The target is the bacterial UPF0235 protein AUK45_00815.

Target sequence: MKYLRIKVIPKSPKTEIVGELDDGTIKIRVAAPPEKGKANAELIKFLAKHFGINKSDIKIISGKSEPLKLVKIES

Starting binder sequence: SEEEEEVKENIDLVRAVIEDLAKEIPGEVAERFRKIHRKIARVFRKGGVSKRAKRKMVKLTEQILELLSKLNIDTAAKRFLRKNAKILKRKLEQ

Co-folded model of the target and the binder:
Amino acid sequence: MKYLRIKVIPKSPKTEIVGELDDGTIKIRVAAPPEKGKANAELIKFLAKHFGINKSDIKIISGKSEPLKLVKIES
Amino acid sequence: SEEEEEVKENIDLVRAVIEDLAKEIPGEVAERFRKIHRKIARVFRKGGVSKRAKRKMVKLTEQILELLSKLNIDTAAKRFLRKNAKILKRKLEQ
Repeated sequence: MKYLRIKVIPKSPKTEIVGELDDGTIKIRVAAPPEKGKANAELIKFLAKHFGINKSDIKIISGKSEPLKLVKIES
Repeated sequence: SEEEEEVKENIDLVRAVIEDLAKEIPGEVAERFRKIHRKIARVFRKGGVSKRAKRKMVKLTEQILELLSKLNIDTAAKRFLRKNAKILKRKLEQ
């Protein structure tokens, strides 16, 4: 079980990790608009591929409608 | 403001980690964490990021850290709550 602090930058041409802040927050730009959970779905898809895990193992437990998200990985 | 939004995001994040930790501790203990967090949220709602409000929220965040130090478990949720309470405290002290 693992937790990540993620700051999301939506409406980007490519989904990728762009850096890490000094507090451990990972900055990720996402190729999706912020509304209707589209950025969240793109983030989950990206993290699943990045870590080689199922999407069902990834949950956004804070910040679903905010740029700062808390992500829980249960595998 | 940007500072206000950042502080709010971190207060919300701390709440979410408390709810995850609550799954691993007795309900009475979990409620102590929730009560402190509700006080932080109330101070923020009333005073935002004013210097007086921030001083109050720092003291309340220190109470979370103290309560954590008394838990006899070593779990990902406890460690992550401690990390994020420290992050919130640091942002409030700026």

However plausible they look, all structures and binding effects here are computed, not measured.

## Step 1: binder positions 7 and 10

Under p.Val7Ile + p.Asn10Thr, predicted affinity falls sharply, so the starting design remains the incumbent. Both sit in helix 1, where position 7 has no steady target contact either way. Thr10 still hydrogen-bonds to target Arg5, but the binder's Leu13 leaves that arginine, Glu9 loses its bond to the target's Leu68 backbone, and Lys91 loses its salt bridge to target Asp23. Keeping one hydrogen bond may not preserve the surrounding fit.

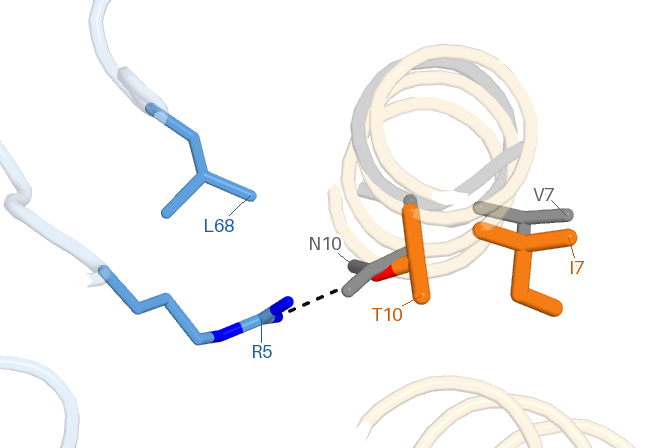
Close-up of p.Val7Ile + p.Asn10Thr with target Arg5 and Leu68, showing old side chains in gray, new ones in orange and target residues in blue. The close-ups each come from a single predicted structure, whose polar contacts are dashed; a bond that most other predictions lack is treated as absent in the text.

## Step 2: binder positions 9 and 13

My read on p.Glu9Met + p.Leu13Ile is a probable gain in predicted affinity, and the pair becomes the incumbent. Glu9 forms a salt bridge with target Lys7 but sits beside the like-charged target Glu66. Met9 gives up the polar contacts and lies against target Glu66, Pro67 and Leu68. Ile13 keeps target Leu68 and Leu70 while releasing Arg5.

The binder's Asp12 also no longer crowds target Glu66, though its Lys8 loses a salt bridge there. Less acid near Glu66 plausibly helps, but neither substitution is tested alone.

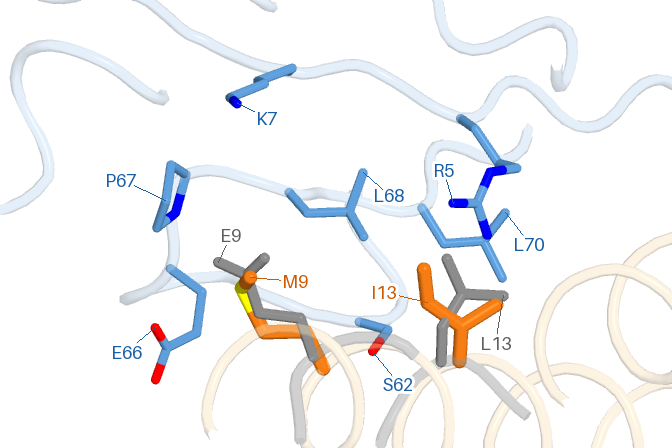
Close-up of p.Glu9Met + p.Leu13Ile with target Arg5, Lys7, Ser62, Glu66, Pro67, Leu68 and Leu70.

## Step 3: binder positions 77 and 80

Once p.Ala77Glu + p.Phe80Tyr is introduced, the modelled interaction is essentially unchanged, and the incumbent stays. In helix 4, position 77 shifts from target Tyr3 to Met1. Phe80 touches target Tyr3, Arg5 and Leu70, whereas Tyr80 keeps only Tyr3, suggesting that the wider reach is dispensable.

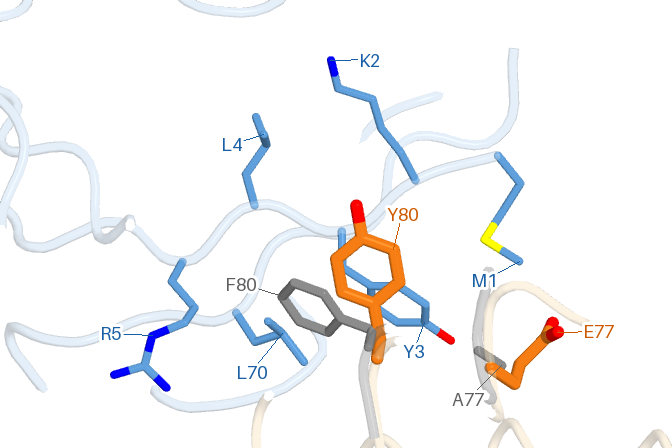
Close-up of p.Ala77Glu + p.Phe80Tyr with target Met1, Tyr3, Arg5 and Leu70.

## Step 4: binder positions 10 and 87

Under p.Asn10Thr + p.Ile87Val, computed affinity drops far below the incumbent's, and the pair is discarded. Thr10 again bonds to target Arg5. In helix 4, the shorter Val87 keeps target Asp23 but no longer reaches Arg5, while the binder's Lys91 comes close to that positive charge. Thr10 now features in two large losses, which casts suspicion on it without clearing Val87.

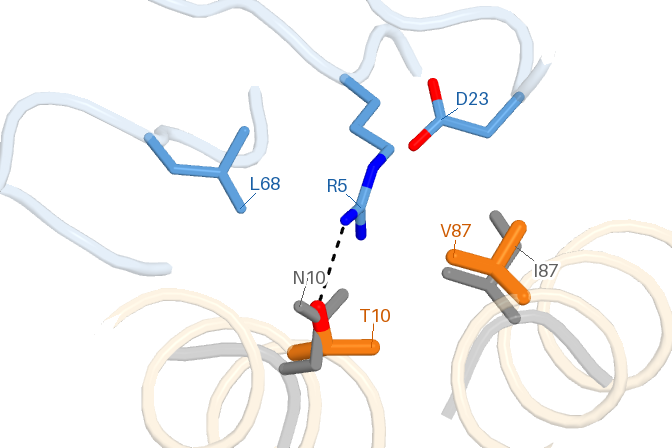
Close-up of p.Asn10Thr + p.Ile87Val with target Arg5, Asp23 and Leu68.

## Step 5: binder positions 84 and 87

I read p.Asn84Phe + p.Ile87Glu as a large loss in predicted affinity, so the incumbent stands. Phe84, in helix 4, rests against target Arg5 but cannot replace asparagine's hydrogen bond. Glu87 leaves Arg5 and only grazes target Asp23, an unfavorable neighbor for an acid. The arginine seems to want both a polar partner and nonpolar cover.

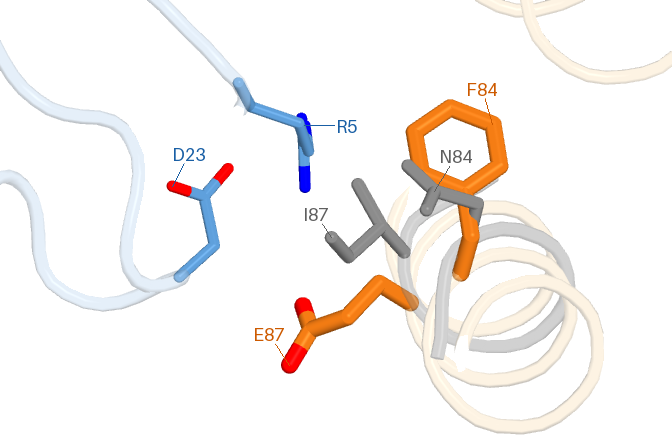
Close-up of p.Asn84Phe + p.Ile87Glu with target Arg5 and Asp23.

## Step 6: binder positions 16 and 87

With p.Ala16Ile + p.Ile87Met, the predicted interaction weakens greatly, and neither is kept. The variant has no reliable docked arrangement, so only the old contacts offer clues. Ala16, in helix 1, meets target Ile61 and may have no room to grow. Flexible methionine may also cover target Arg5 and Asp23 less well than branched isoleucine.

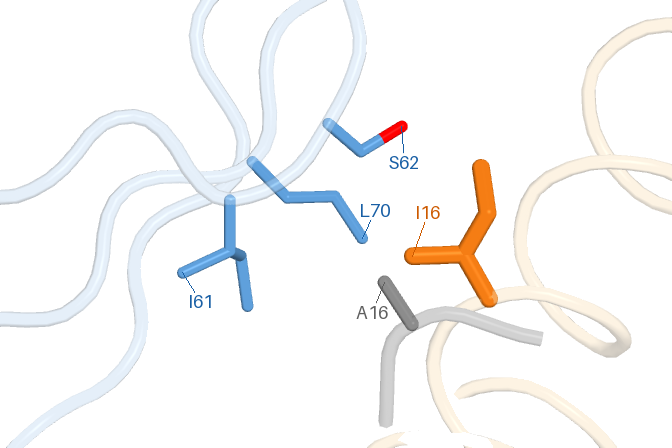
Close-up of p.Ala16Ile with target Ile61, Ser62 and Leu70.

## Step 7: binder positions 10 and 83

Under p.Asn10Gly + p.Lys83Asn, expected affinity goes down steeply, leaving the incumbent in place. Gly10 loses the hydrogen bond to target Arg5 and may loosen helix 1, where Ala16 leaves target Ile61. In helix 4, Asn83 gives up only lysine's faint contact with target Asp23 and Gly24, so position 10 is the likelier cause.

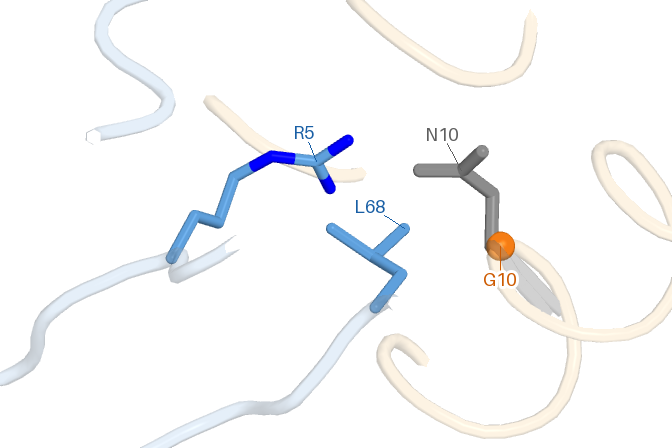
Close-up of p.Asn10Gly with target Arg5 and Leu68.

## Step 8: binder positions 77 and 80

My read on p.Ala77Tyr + p.Phe80Leu is a probable loss in predicted affinity, and the incumbent is retained. Tyr77 spans target Met1 and Tyr3, while Leu80 keeps only Tyr3. The binder's Ala76 loses Tyr3, and its Asp20 fits less snugly against target Tyr3 and Lys72. Since step 3 tolerates a similar retreat at position 80, the ring at 77 may be displacing its neighbors.

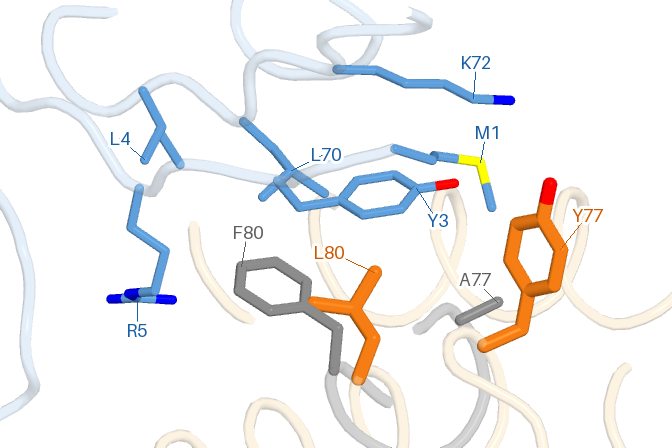
Close-up of p.Ala77Tyr + p.Phe80Leu with target Met1, Tyr3, Arg5, Leu70 and Lys72.

## Step 9: binder positions 80 and 87

Once p.Phe80Gly + p.Ile87Asp is introduced, the modelled interaction weakens drastically, and the pair is dropped. No dependable complex emerges. Glycine removes the side chain facing target Tyr3, Arg5 and Leu70, and aspartate puts a negative charge where isoleucine meets target Asp23. Both residues also form helices poorly, so either could be responsible.

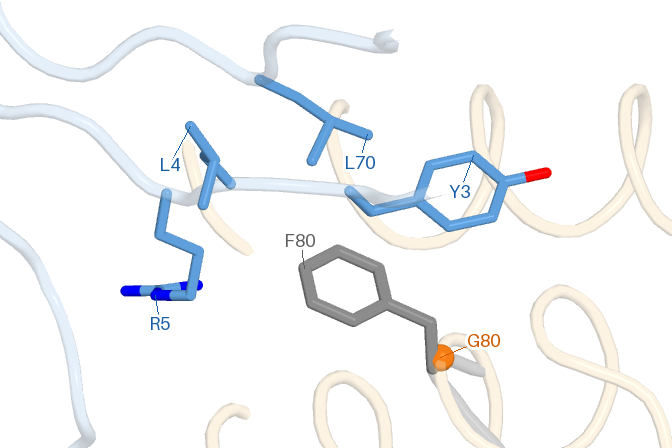
Close-up of p.Phe80Gly, laid onto the incumbent's pose, with target Tyr3, Arg5 and Leu70.

## Step 10: binder positions 5 and 80

Under p.Glu5Arg + p.Phe80Ala, predicted affinity goes up, and both substitutions join Met9 and Ile13 in the new incumbent. Early in helix 1, Glu5 has no steady partner, whereas the binder's new Arg5 forms a salt bridge with target Glu66 and leans on Pro67. Helix-friendly Ala80 touches only target Tyr3, so a ring appears unnecessary there. The gain could come from better charge pairing, reduced bulk or both.

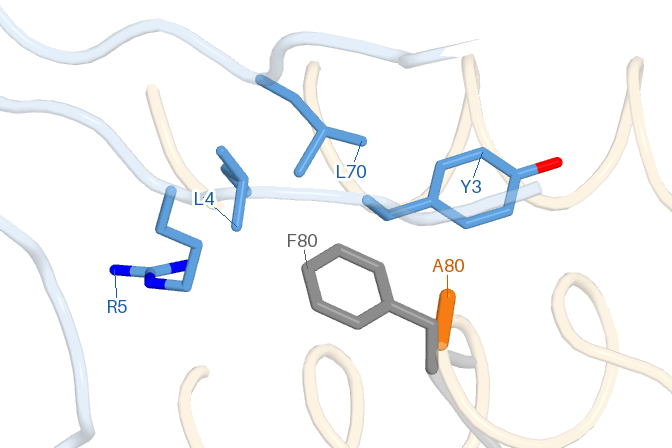
Close-up of p.Phe80Ala with target Tyr3, Leu4, Arg5 and Leu70.

## Step 11: binder positions 76 and 80

For p.Ala76Val + p.Ala80Val, I see probably no real difference in computed affinity, and the incumbent stays. Both helix 4 valines touch target Tyr3, as the alanines do, but position 76 loses target Met1 and the binder's Ala77 loses Tyr3. The added bulk seems merely to redistribute contact.

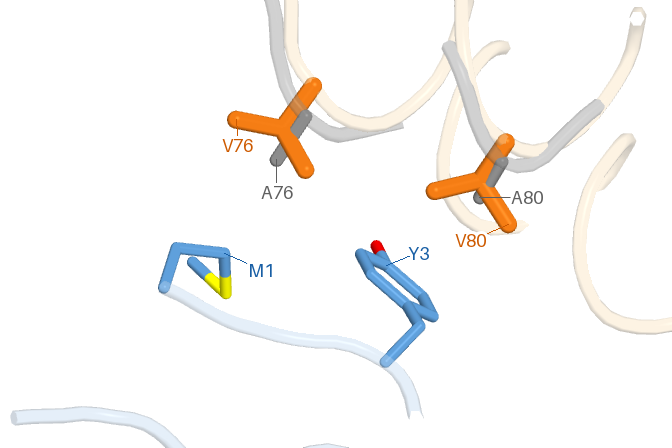
Close-up of p.Ala76Val + p.Ala80Val with target Met1 and Tyr3.

## Step 12: binder positions 9 and 83

With p.Met9Tyr + p.Lys83Arg, the predicted interaction remains about as strong as the incumbent's, and neither is adopted. Tyr9 covers target Glu66, Pro67 and Leu68 like methionine. Arg83 turns a glancing contact into a hydrogen bond with the target's Asp23 backbone. The binder's Glu6 gains a salt bridge to target Lys7 while the binder's Arg5 loses its bridge to Glu66, so the changes may cancel.

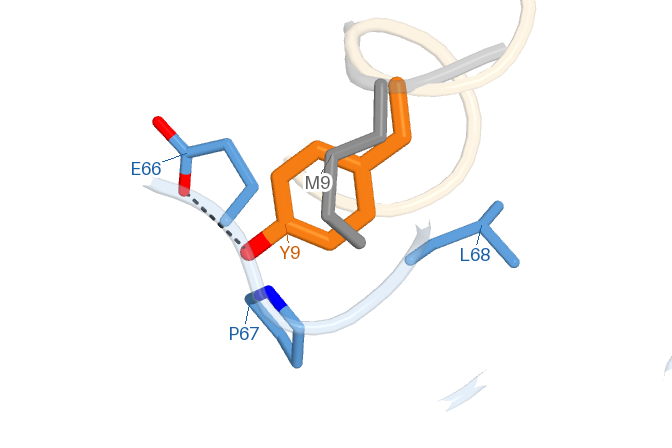
Close-up of p.Met9Tyr with target Glu66, Pro67 and Leu68.

## Step 13: binder positions 13 and 20

Under p.Ile13Thr + p.Asp20Met, modelled affinity falls a long way, so the incumbent stands. The variant cannot be placed with confidence. In the incumbent, Ile13 lies against target Leu68 and Leu70, with a backbone hydrogen bond to Ser62. Asp20, further along helix 1, hydrogen-bonds to target Tyr3 and forms a salt bridge with Lys72. A polar residue on the leucines and a nonpolar one at the lysine both look mismatched.

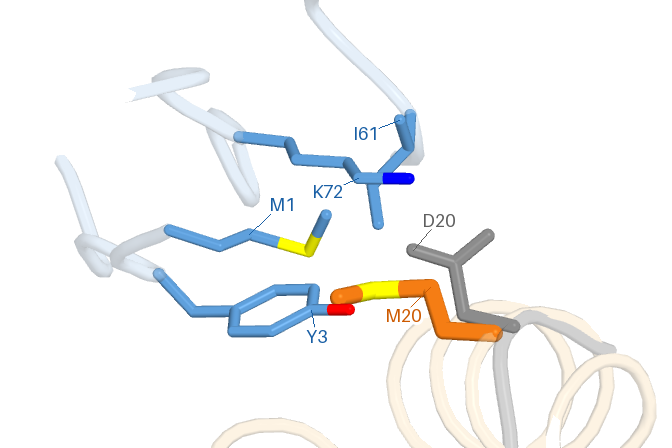
Close-up of p.Asp20Met, laid onto the incumbent's pose, with target Met1, Tyr3, Ile61 and Lys72.

## Step 14: binder positions 5 and 76

My read on p.Arg5Pro + p.Ala76Met is little change in predicted affinity, and the incumbent continues. Pro5 abandons target Glu66 and Pro67. Met76 keeps target Met1, but both it and the binder's Ala77 lose Tyr3. The contacts do not explain why this costs so little, and the result cautions against crediting step 10 to the salt bridge alone.

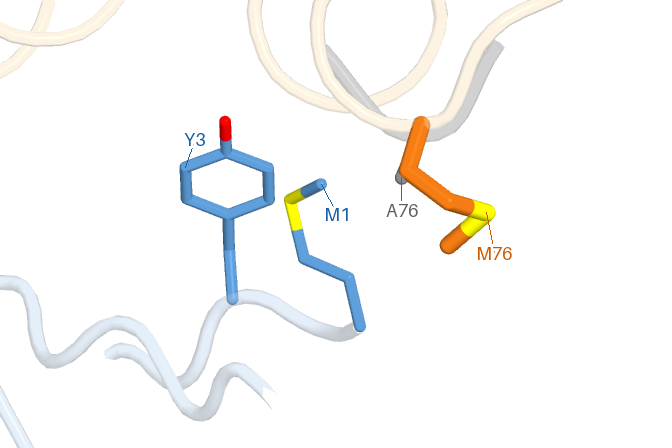
Close-up of p.Ala76Met with target Met1 and Tyr3.

## Step 15: binder positions 5 and 80

Once p.Arg5His + p.Ala80Val is introduced, the computed interaction persists largely unaltered, and the pair is set aside. His5 trades the salt bridge for a hydrogen bond to target Glu66 and leaves Pro67. Val80 keeps target Tyr3, while the binder's Ala77 again loses it. Position 5 looks permissive.

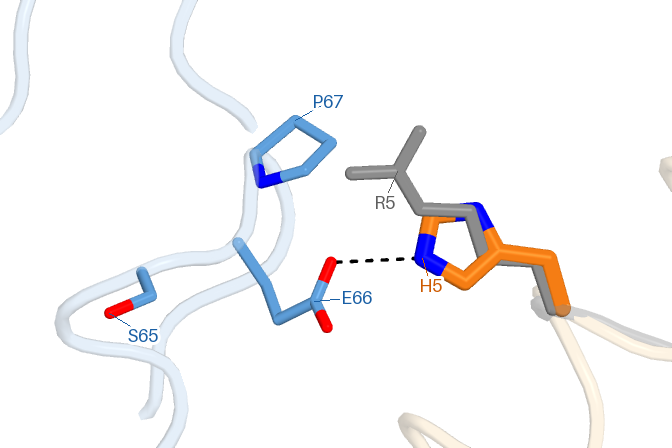
Close-up of p.Arg5His with target Ser65, Glu66 and Pro67.

## Step 16: binder positions 9 and 77

Under p.Met9Ser + p.Ala77Leu, expected affinity holds roughly steady, and the incumbent stays. Small Ser9 keeps only target Leu68. Leu77 still touches target Tyr3, though the binder's Asp20 and Ala76 lose their close fit against that ring. Methionine's reach therefore seems optional, and the similar losses at Tyr3 in step 8 cannot fully explain that step's outcome.

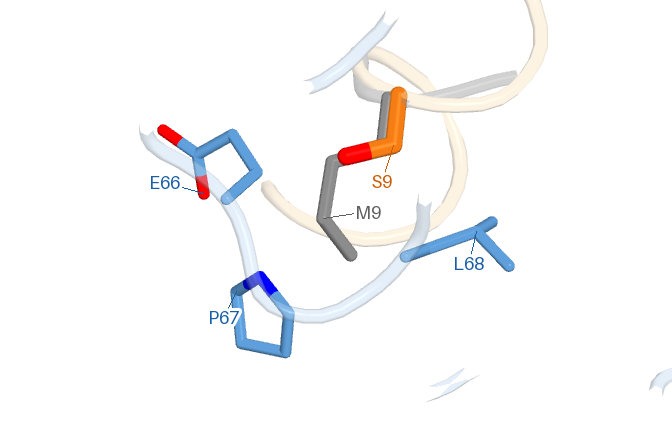
Close-up of p.Met9Ser with target Glu66, Pro67 and Leu68.

## Step 17: binder positions 9 and 84

I read p.Met9Ala + p.Asn84Arg as a severe loss in predicted affinity, and neither is carried forward. No trustworthy binding arrangement is found. Alanine shortens the side chain facing target Glu66, Pro67 and Leu68, but similarly small serine is tolerated. Arg84 is the stronger suspect, since it replaces a hydrogen-bond partner of target Arg5 with a like charge.

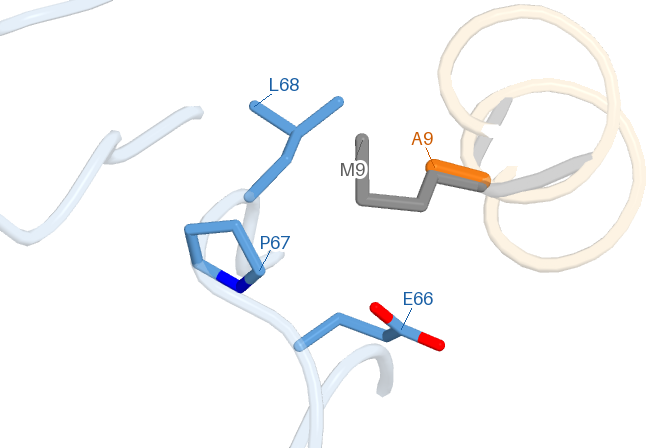
Close-up of p.Met9Ala, laid onto the incumbent's pose, with target Glu66, Pro67 and Leu68.

## What this target wants

The best design is the step 10 incumbent, p.Glu5Arg + p.Glu9Met + p.Leu13Ile + p.Phe80Ala. It is predicted to bind far better than the start, with a confidently modelled interface.

Final binder sequence: SEEEREVKMNIDIVRAVIEDLAKEIPGEVAERFRKIHRKIARVFRKGGVSKRAKRKMVKLTEQILELLSKLNIDTAAKRALRKNAKILKRKLEQ

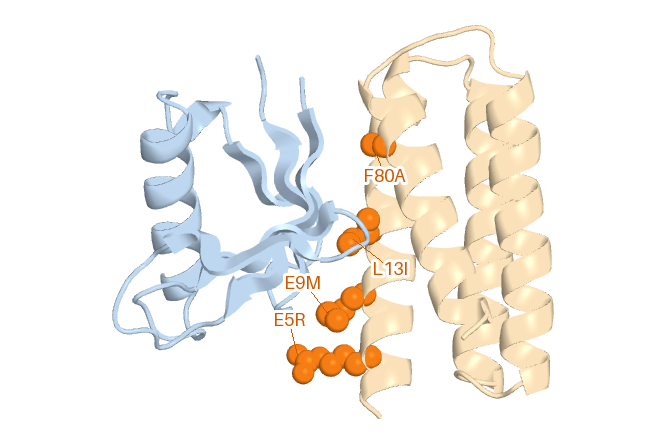
The whole final complex, with the target pale blue, the binder pale orange and side chains that differ from the start as orange spheres.

The predictions favor preserving the binder residues around the target's strand residue Arg5: Asn10 and Asn84 as neutral hydrogen-bond partners, and Ile87 as nonpolar cover reaching Asp23. Every variant altering one of them fares much worse, though always alongside a second substitution. Across the other target strands, the models favor hydrophobic Ile13 on Leu68 and Leu70, small Ala16 at Ile61, and acidic Asp20 at Tyr3 and Lys72.

Binder positions 5 and 9, facing the target's Glu66–Pro67 loop, accept varied side chains, and both predicted gains include removing a glutamate there. Alanines suffice at binder positions 76, 77 and 80, around target Tyr3, where extra bulk brings no predicted benefit.

The predictions argue against threonine or glycine at binder position 10, an aromatic or positive residue at 84, an acid at 87, and reversing the polarity of 13 and 20 together.